# Fitting a helical minibinder to adenylate kinase

Adenylate kinase of Streptococcus pneumoniae is an enzyme that transfers a phosphate group between adenine nucleotides.

Target sequence: MNLLIMGLPGAGKGTQAAKIVEQFHVAHISTGDMFRAAMANQTEMGVLAKSYIDKGELVPDEVTNGIVKERLSQDDIKETGFLLDGYPRTIEQAHALDKTLAELGIELEGIINIEVNPDSLLERLSGRIIHRVTGETFHKVFNPPVDYKEEDYYQREDDKPETVKRRLDVNIAQGEPIIAHYRAKGLVHDIEGNQDINDVFSDIEKVLTNLK

The site combined helices, strands and loops. On one side, the target's Ser30, Gly32 and Asp33 led toward Phe35, Met39, Ile53 and Leu58. On the other lay the loop bearing Pro9 and Gly10 and a charged region containing Arg128, Arg156, Asp158, Asp159 and Arg167. The binder had 63 residues and four helices.

Starting binder sequence: MTIKEFVKRLKDNYDYLKEEYGVFEIESALDMIAEMSENLKSLDDVYIILHMFGLDEVFDEIR

All structures and outcomes described here were computed, and none was tested by experiment. Each trial mutated the baseline, meaning the best binder found up to that point.

## The first helix and the glycine-rich loop

Trial 1 made the mutation Tyr16Phe in the binder's first helix, where the tyrosine rested against the target's His139. In simulations of the complex, the variant was predicted to bind about as favorably as the baseline, which was retained. Phenylalanine kept that contact and also lay against the target's Arg128, suggesting that the hydroxyl group contributed little in this setting.

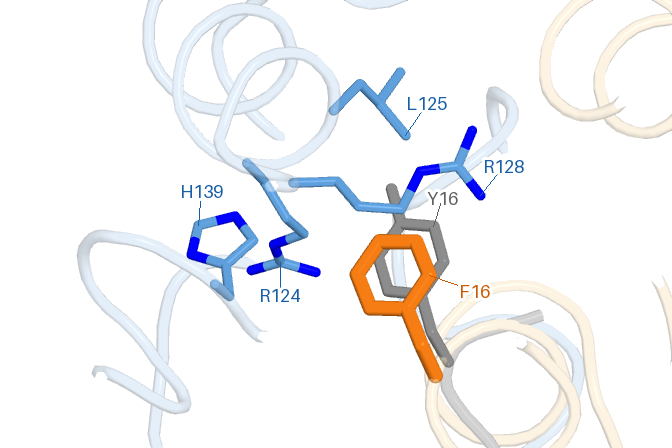
Tyr16Phe near the target's Arg128 and His139, with the old side chain in gray, the new one in orange and target residues in blue. Each close-up shows one of several predicted models, with close polar atoms joined by dashes; some don't hold up in repeat predictions, and the text doesn't count them.

Trial 2 combined Glu20Arg, Glu25Arg and Ile48Asn. The binder's Glu20 had touched the target's Gly10, Glu25 had sat near the like-charged Asp85, and Ile48 had lain against Gly56 and Glu57. In this binder, the mutations sharply reduced predicted binding and were discarded. The variant could not be placed reliably on the target. Added positive charge near an arginine-rich site or the loss of a hydrophobic side chain may have been responsible, but the effects could not be separated.

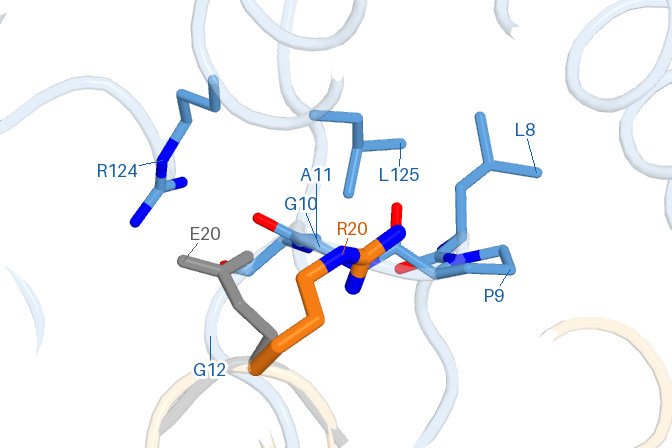
Glu20Arg beside the target's Pro9, Gly10 and Leu125, with the variant superimposed on the baseline's pose.

## The surface around the target's Gly32 and Phe35

Trial 3 introduced Phe53Glu in the binder's third helix, replacing a ring that rested on the target's Gly32 and Arg36. The mutation weakened predicted binding and was dropped. No dependable binding arrangement emerged. Glycine leaves the backbone exposed for close packing, and a carboxylate placed there would probably have lost water without adequate compensation.

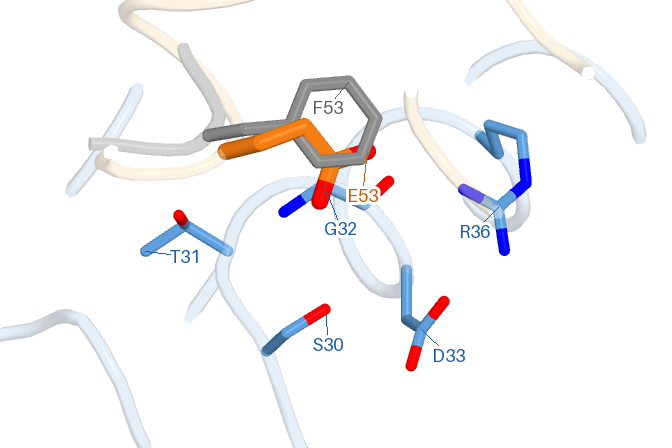
Phe53Glu with the target's Gly32, Asp33 and Arg36.

Trial 4 replaced the same ring with the opposite charge, through Phe53Arg. When introduced into this binder, it severely impaired predicted binding, and the baseline stood. The variant's position was again uncertain. Since both charges fared poorly, the likeliest inference was that this position needed a nonpolar side chain.

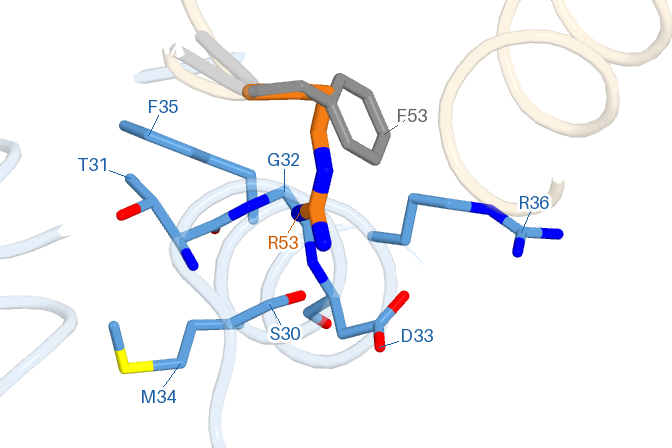
Phe53Arg near the target's Gly32, Phe35 and Arg36, with the variant overlaid on the baseline's pose.

## The edges of the site

Trial 5 tested Glu20Leu alone, at the binder residue touching the target's Gly10. The computed verdict was neutral for binding, and glutamate stayed. Leucine packed against the target's Leu125, while its backbone formed a hydrogen bond with that of Gly10. Elsewhere, the binder's Glu61 came near the like-charged Asp159 of the target, which may have offset any benefit.

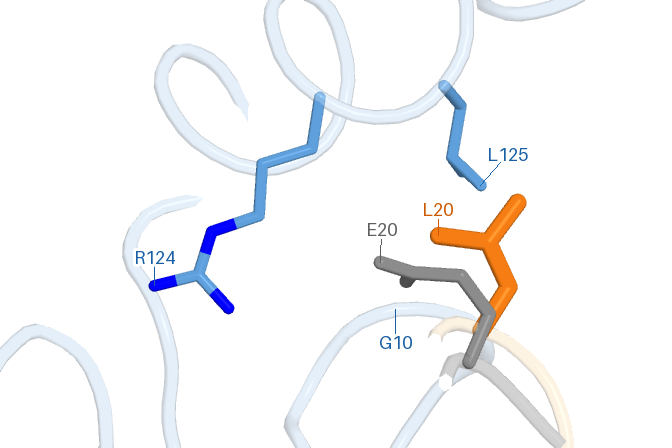
Glu20Leu beside the target's Gly10, Arg124 and Leu125.

Trial 6 made Met36Trp in the binder's second helix, where methionine touched the target's Ile53. The modelled complex bound about as tightly as the baseline, so the mutation was not kept. The larger ring reached the target's Met39 and Lys50 as well as Ile53. There was apparently room for bulk here, although covering more surface brought no clear advantage.

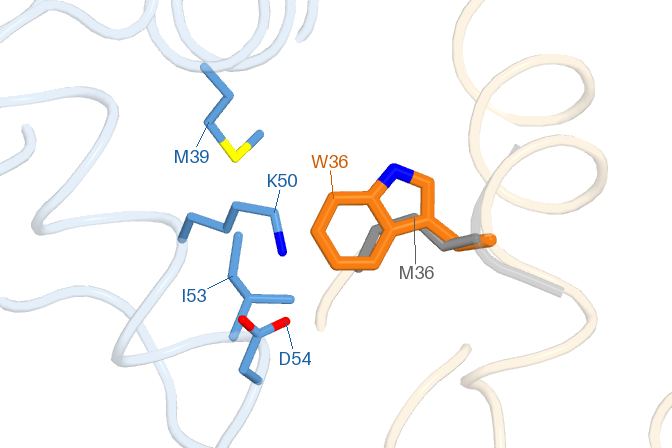
Met36Trp among the target's Met39, Lys50 and Ile53.

## Where the second and third helices met the target

Trial 7 introduced Met52Ala, shortening a binder side chain that lay against the target's Phe35 and Ile53. In simulations, the variant was predicted to bind more favorably, and it became the baseline. Alanine kept only the contact with Phe35. However, the binder's Glu25 now touched the target's Ser30, Asp31 touched Arg36, and Glu20 formed a hydrogen bond to the Gly10 backbone, while packing on Pro9 was lost. Removing bulk may have let the helices settle into a better position.

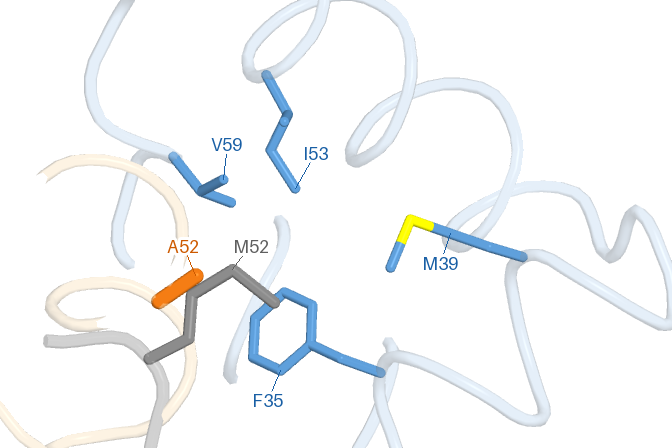
Met52Ala with the target's Phe35, Ile53 and Val59.

Trial 8 made Glu25Asp. The binder's glutamate had rested on the target's Ser30 and accepted hydrogen bonds from the backbone of Thr31 and Gly32. In this binder, the mutation did not appreciably alter predicted binding and was set aside. Aspartate formed hydrogen bonds with Ser30 and the Gly32 backbone, so either acid seemed able to satisfy this polar spot.

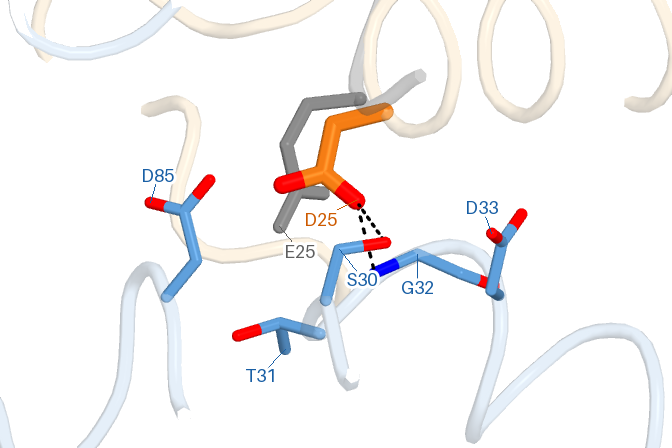
Glu25Asp beside the target's Ser30, Thr31 and Gly32.

## The charged region facing the fourth helix

Trial 9 combined Asn13His, Glu57Asp and Glu61Thr. The binder's Asn13 had grazed the target's Arg156, and Glu57 had formed a hydrogen bond with Asn171. Glu61 had made a salt bridge with Arg167 and a backbone-mediated hydrogen bond with Arg156. The mutations had little net effect on predicted binding, and the baseline was unchanged. Aspartate preserved the bond to Asn171, while histidine and threonine made only glancing contacts. The salt bridge at binder position 61 thus appeared dispensable, unless another mutation had compensated.

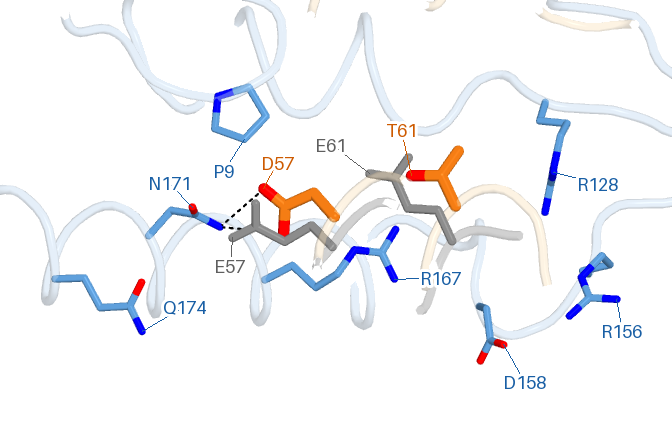
Glu61Thr and Glu57Asp near the target's Arg156, Arg167 and Asn171.

Trial 10 made Glu61Arg alone, reversing the charge of the binder residue paired with the target's Arg167. When introduced into this binder, it greatly improved predicted binding and was carried forward. Arginine retained the hydrogen bond with Arg156 and formed salt bridges with the target's Asp158 and Asp159. The binder's Tyr16 also gained a hydrogen bond to Asp159 and packing against Ile130 and Arg156.

These gains apparently outweighed the closeness of the target's Arg128, Arg156 and Arg167. A region rich in arginine could therefore favor another arginine when acidic partners were within reach.

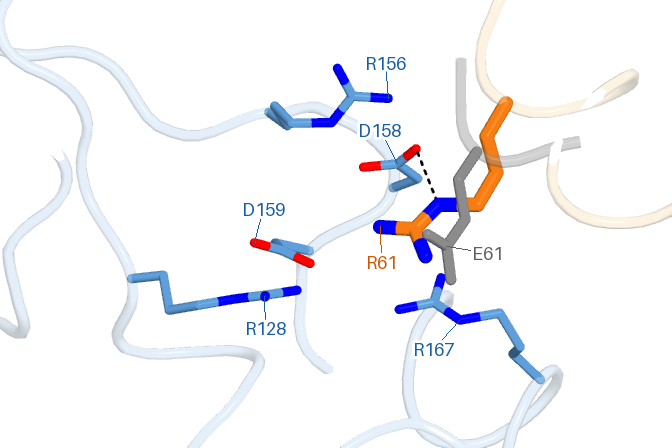
Glu61Arg among the target's Arg156, Asp158, Asp159 and Arg167.

## Around the target's Ser30 and Asp33

Trial 11 combined Phe24Lys, Glu25Asp and Phe53Ile. The binder's Phe24 had lain against the target's Ala18 and His28, Glu25 had engaged Ser30 and the neighboring backbone, and Phe53 now rested on Gly32 and Phe35. The computed verdict was stabilizing for binding, and all three mutations entered the baseline.

Lysine packed along the target's His28 and Ser30 and formed a salt bridge with Asp33. Aspartate bonded to Ser30 and Gly32 as in trial 8, and isoleucine covered Thr31, Gly32 and Phe35. Glu25Asp had been neutral on an earlier baseline, which pointed toward the other mutations without isolating either. Isoleucine's fit agreed with a need for nonpolar character at binder position 53.

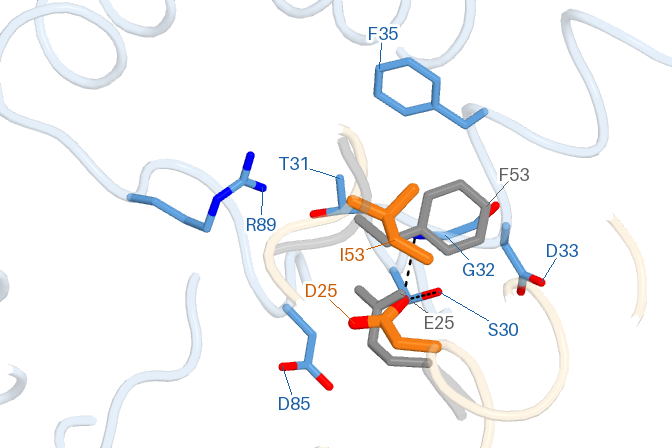
Phe53Ile and Glu25Asp with the target's Ser30, Thr31, Gly32 and Phe35.

## Polar contacts and the first helix

Trial 12 combined Tyr16Phe, Asp25Tyr and Glu57Ile. By then, the binder's Tyr16 was closely surrounded and formed hydrogen bonds with the target's Arg128 and Asp159. Asp25 bonded to Ser30 and Gly32, and Glu57 lay against Arg167 while bonding to Asn171. The modelled complex bound far less tightly than the baseline, and the variant was discarded.

Its placement on the target was unreliable. Each mutation removed an established hydrogen-bonding group, a plausible collective cause. The neutral result for Tyr16Phe in trial 1 did not necessarily apply, since the tyrosine had acquired new partners.

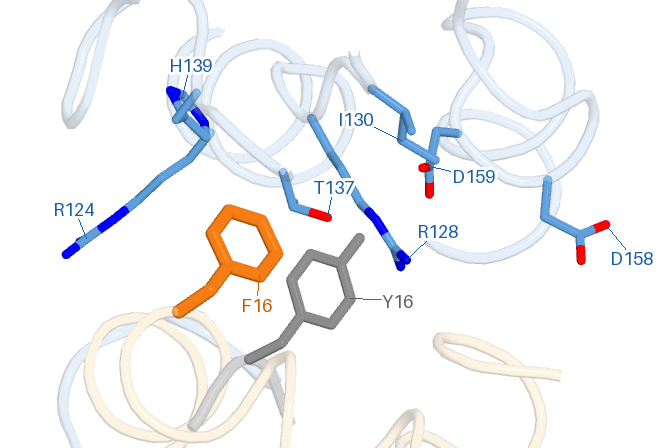
Tyr16Phe near the target's Arg128, Ile130, Thr137 and Asp159.

Trial 13 made Glu19Tyr, at a binder residue that only brushed the target's Gly10. In simulations, the variant was predicted to bind less favorably, and glutamate was retained. Tyrosine merely skimmed the target's Gly12 and Thr15. The binder's Tyr21 regained contact with the target's Pro9, while Tyr16 lost Ile130, but these small shifts did not clearly explain the result.

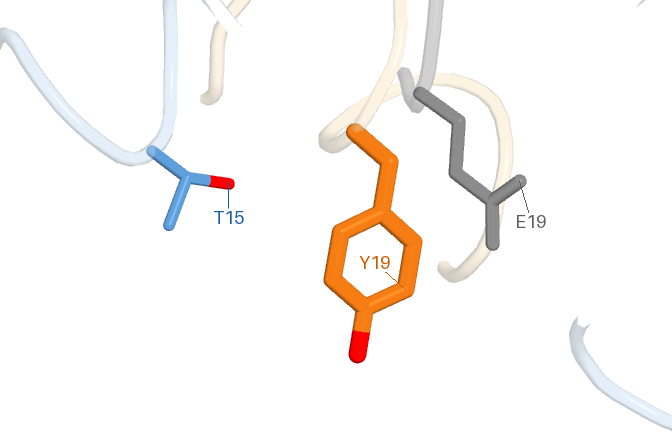
Glu19Tyr beside the target's Thr15.

## The second helix and the target's Arg36

Trial 14 combined Asn13Glu, Val23Pro, Ser28Ala and Met32Ile. The binder's Asn13 had formed a hydrogen bond with the target's Arg156, and Val23 had no lasting contact. Ser28 had touched Gly32 and bonded to Asp33, while Met32 lay against Phe35, Arg36 and Met39. In this binder, the mutations boosted predicted binding, and all were adopted.

Glutamate formed a salt bridge with the target's Arg156, alanine packed against Gly32 and Arg36, and isoleucine kept methionine's partners. Proline made no steady contact, though it can suit the start of a helix. The binder's Glu57 also recovered a salt bridge with the target's Arg167. Better charge pairing may have helped, but no single mutation could be credited.

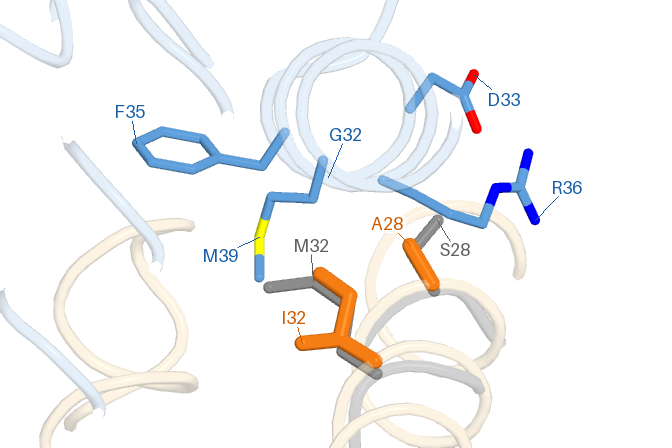
Met32Ile and Ser28Ala against the target's Gly32, Phe35, Arg36 and Met39.

## Around the target's Arg167

Trial 15 combined His51Tyr, Glu57His and Arg61His. The binder's His51 had rested on the target's Leu58, Glu57 had paired with Arg167 and Asn171, and Arg61 with Asp158 and Asp159. The mutations weakened predicted binding and were not kept. Tyrosine still touched Leu58. The binder's His57 only packed against Arg167, while His61 formed hydrogen bonds with Arg156 and Asp158. Histidine is mostly uncharged at neutral pH, so the lost salt bridges offered a likely, though unisolated, explanation.

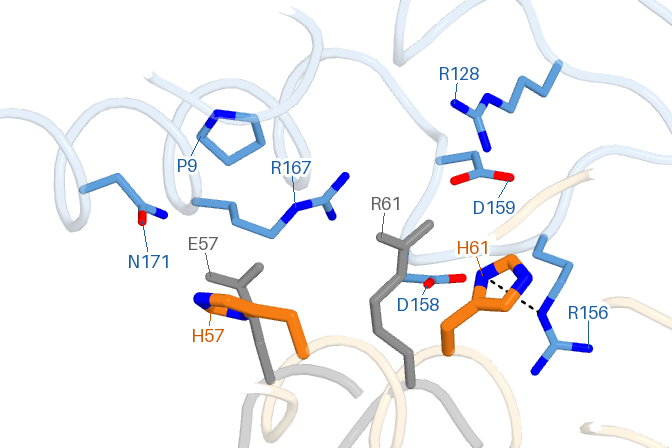
Arg61His and Glu57His near the target's Asp158, Asp159, Arg167 and Asn171.

Trial 16 made Glu20Gln, at a binder residue that now touched the target's Leu125 and formed salt bridges with Arg128 and Arg167. When introduced into this binder, it had essentially no effect on predicted binding, and the baseline remained. Glutamine packed against Pro9 and Leu125 without the salt bridges, and the binder's Tyr16 lost its bond to the target's Asp159. Together with the earlier leucine result, this suggested that binder position 20 did not require a negative charge.

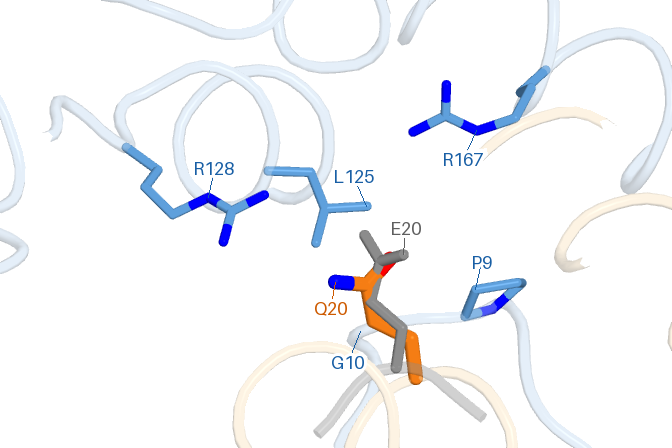
Glu20Gln among the target's Pro9, Leu125, Arg128 and Arg167.

## The interface as a whole

The best design was the variant from trial 14, which had a confidently modelled interface and was predicted to bind far better than the start. It carried Asn13Glu, Val23Pro, Phe24Lys, Glu25Asp, Ser28Ala, Met32Ile, Met52Ala, Phe53Ile and Glu61Arg.

Final binder sequence: MTIKEFVKRLKDEYDYLKEEYGPKDIEAALDIIAEMSENLKSLDDVYIILHAIGLDEVFDRIR

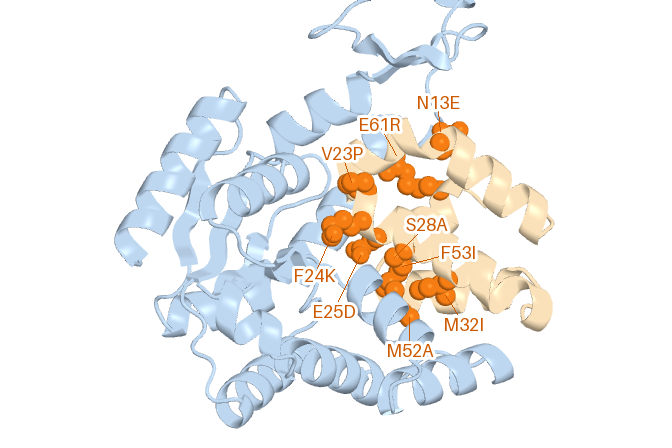
The final complex, with the target in pale blue, the binder in pale orange and side chains differing from the start as orange spheres.

The predictions favored compact nonpolar packing on the target's Gly32, Phe35 and Met39, supplied by the binder's Ala28, Ile32, Ala52 and Ile53. The binder's Met36 and Ile48 extended this cover to the target's Ile53 and Leu58. The best-supported individual choices were a small side chain at binder position 52 and arginine at 61, reaching the target's Asp158 and Asp159.

With less certainty about each contribution, the predictions also favored binder acids at 13 and 57 for the target's Arg156 and Arg167, and at 25 for Ser30 and the Gly32 backbone. Lysine at binder position 24 matched the target's Asp33, and tyrosine at 16 matched Arg128 and Asp159. Binder positions 20 and 36 tolerated some variation. The changes to avoid were a charge of either sign at binder position 53, tyrosine at 19, and combinations that stripped away established hydrogen bonds or salt bridges at 16, 25, 57 and 61.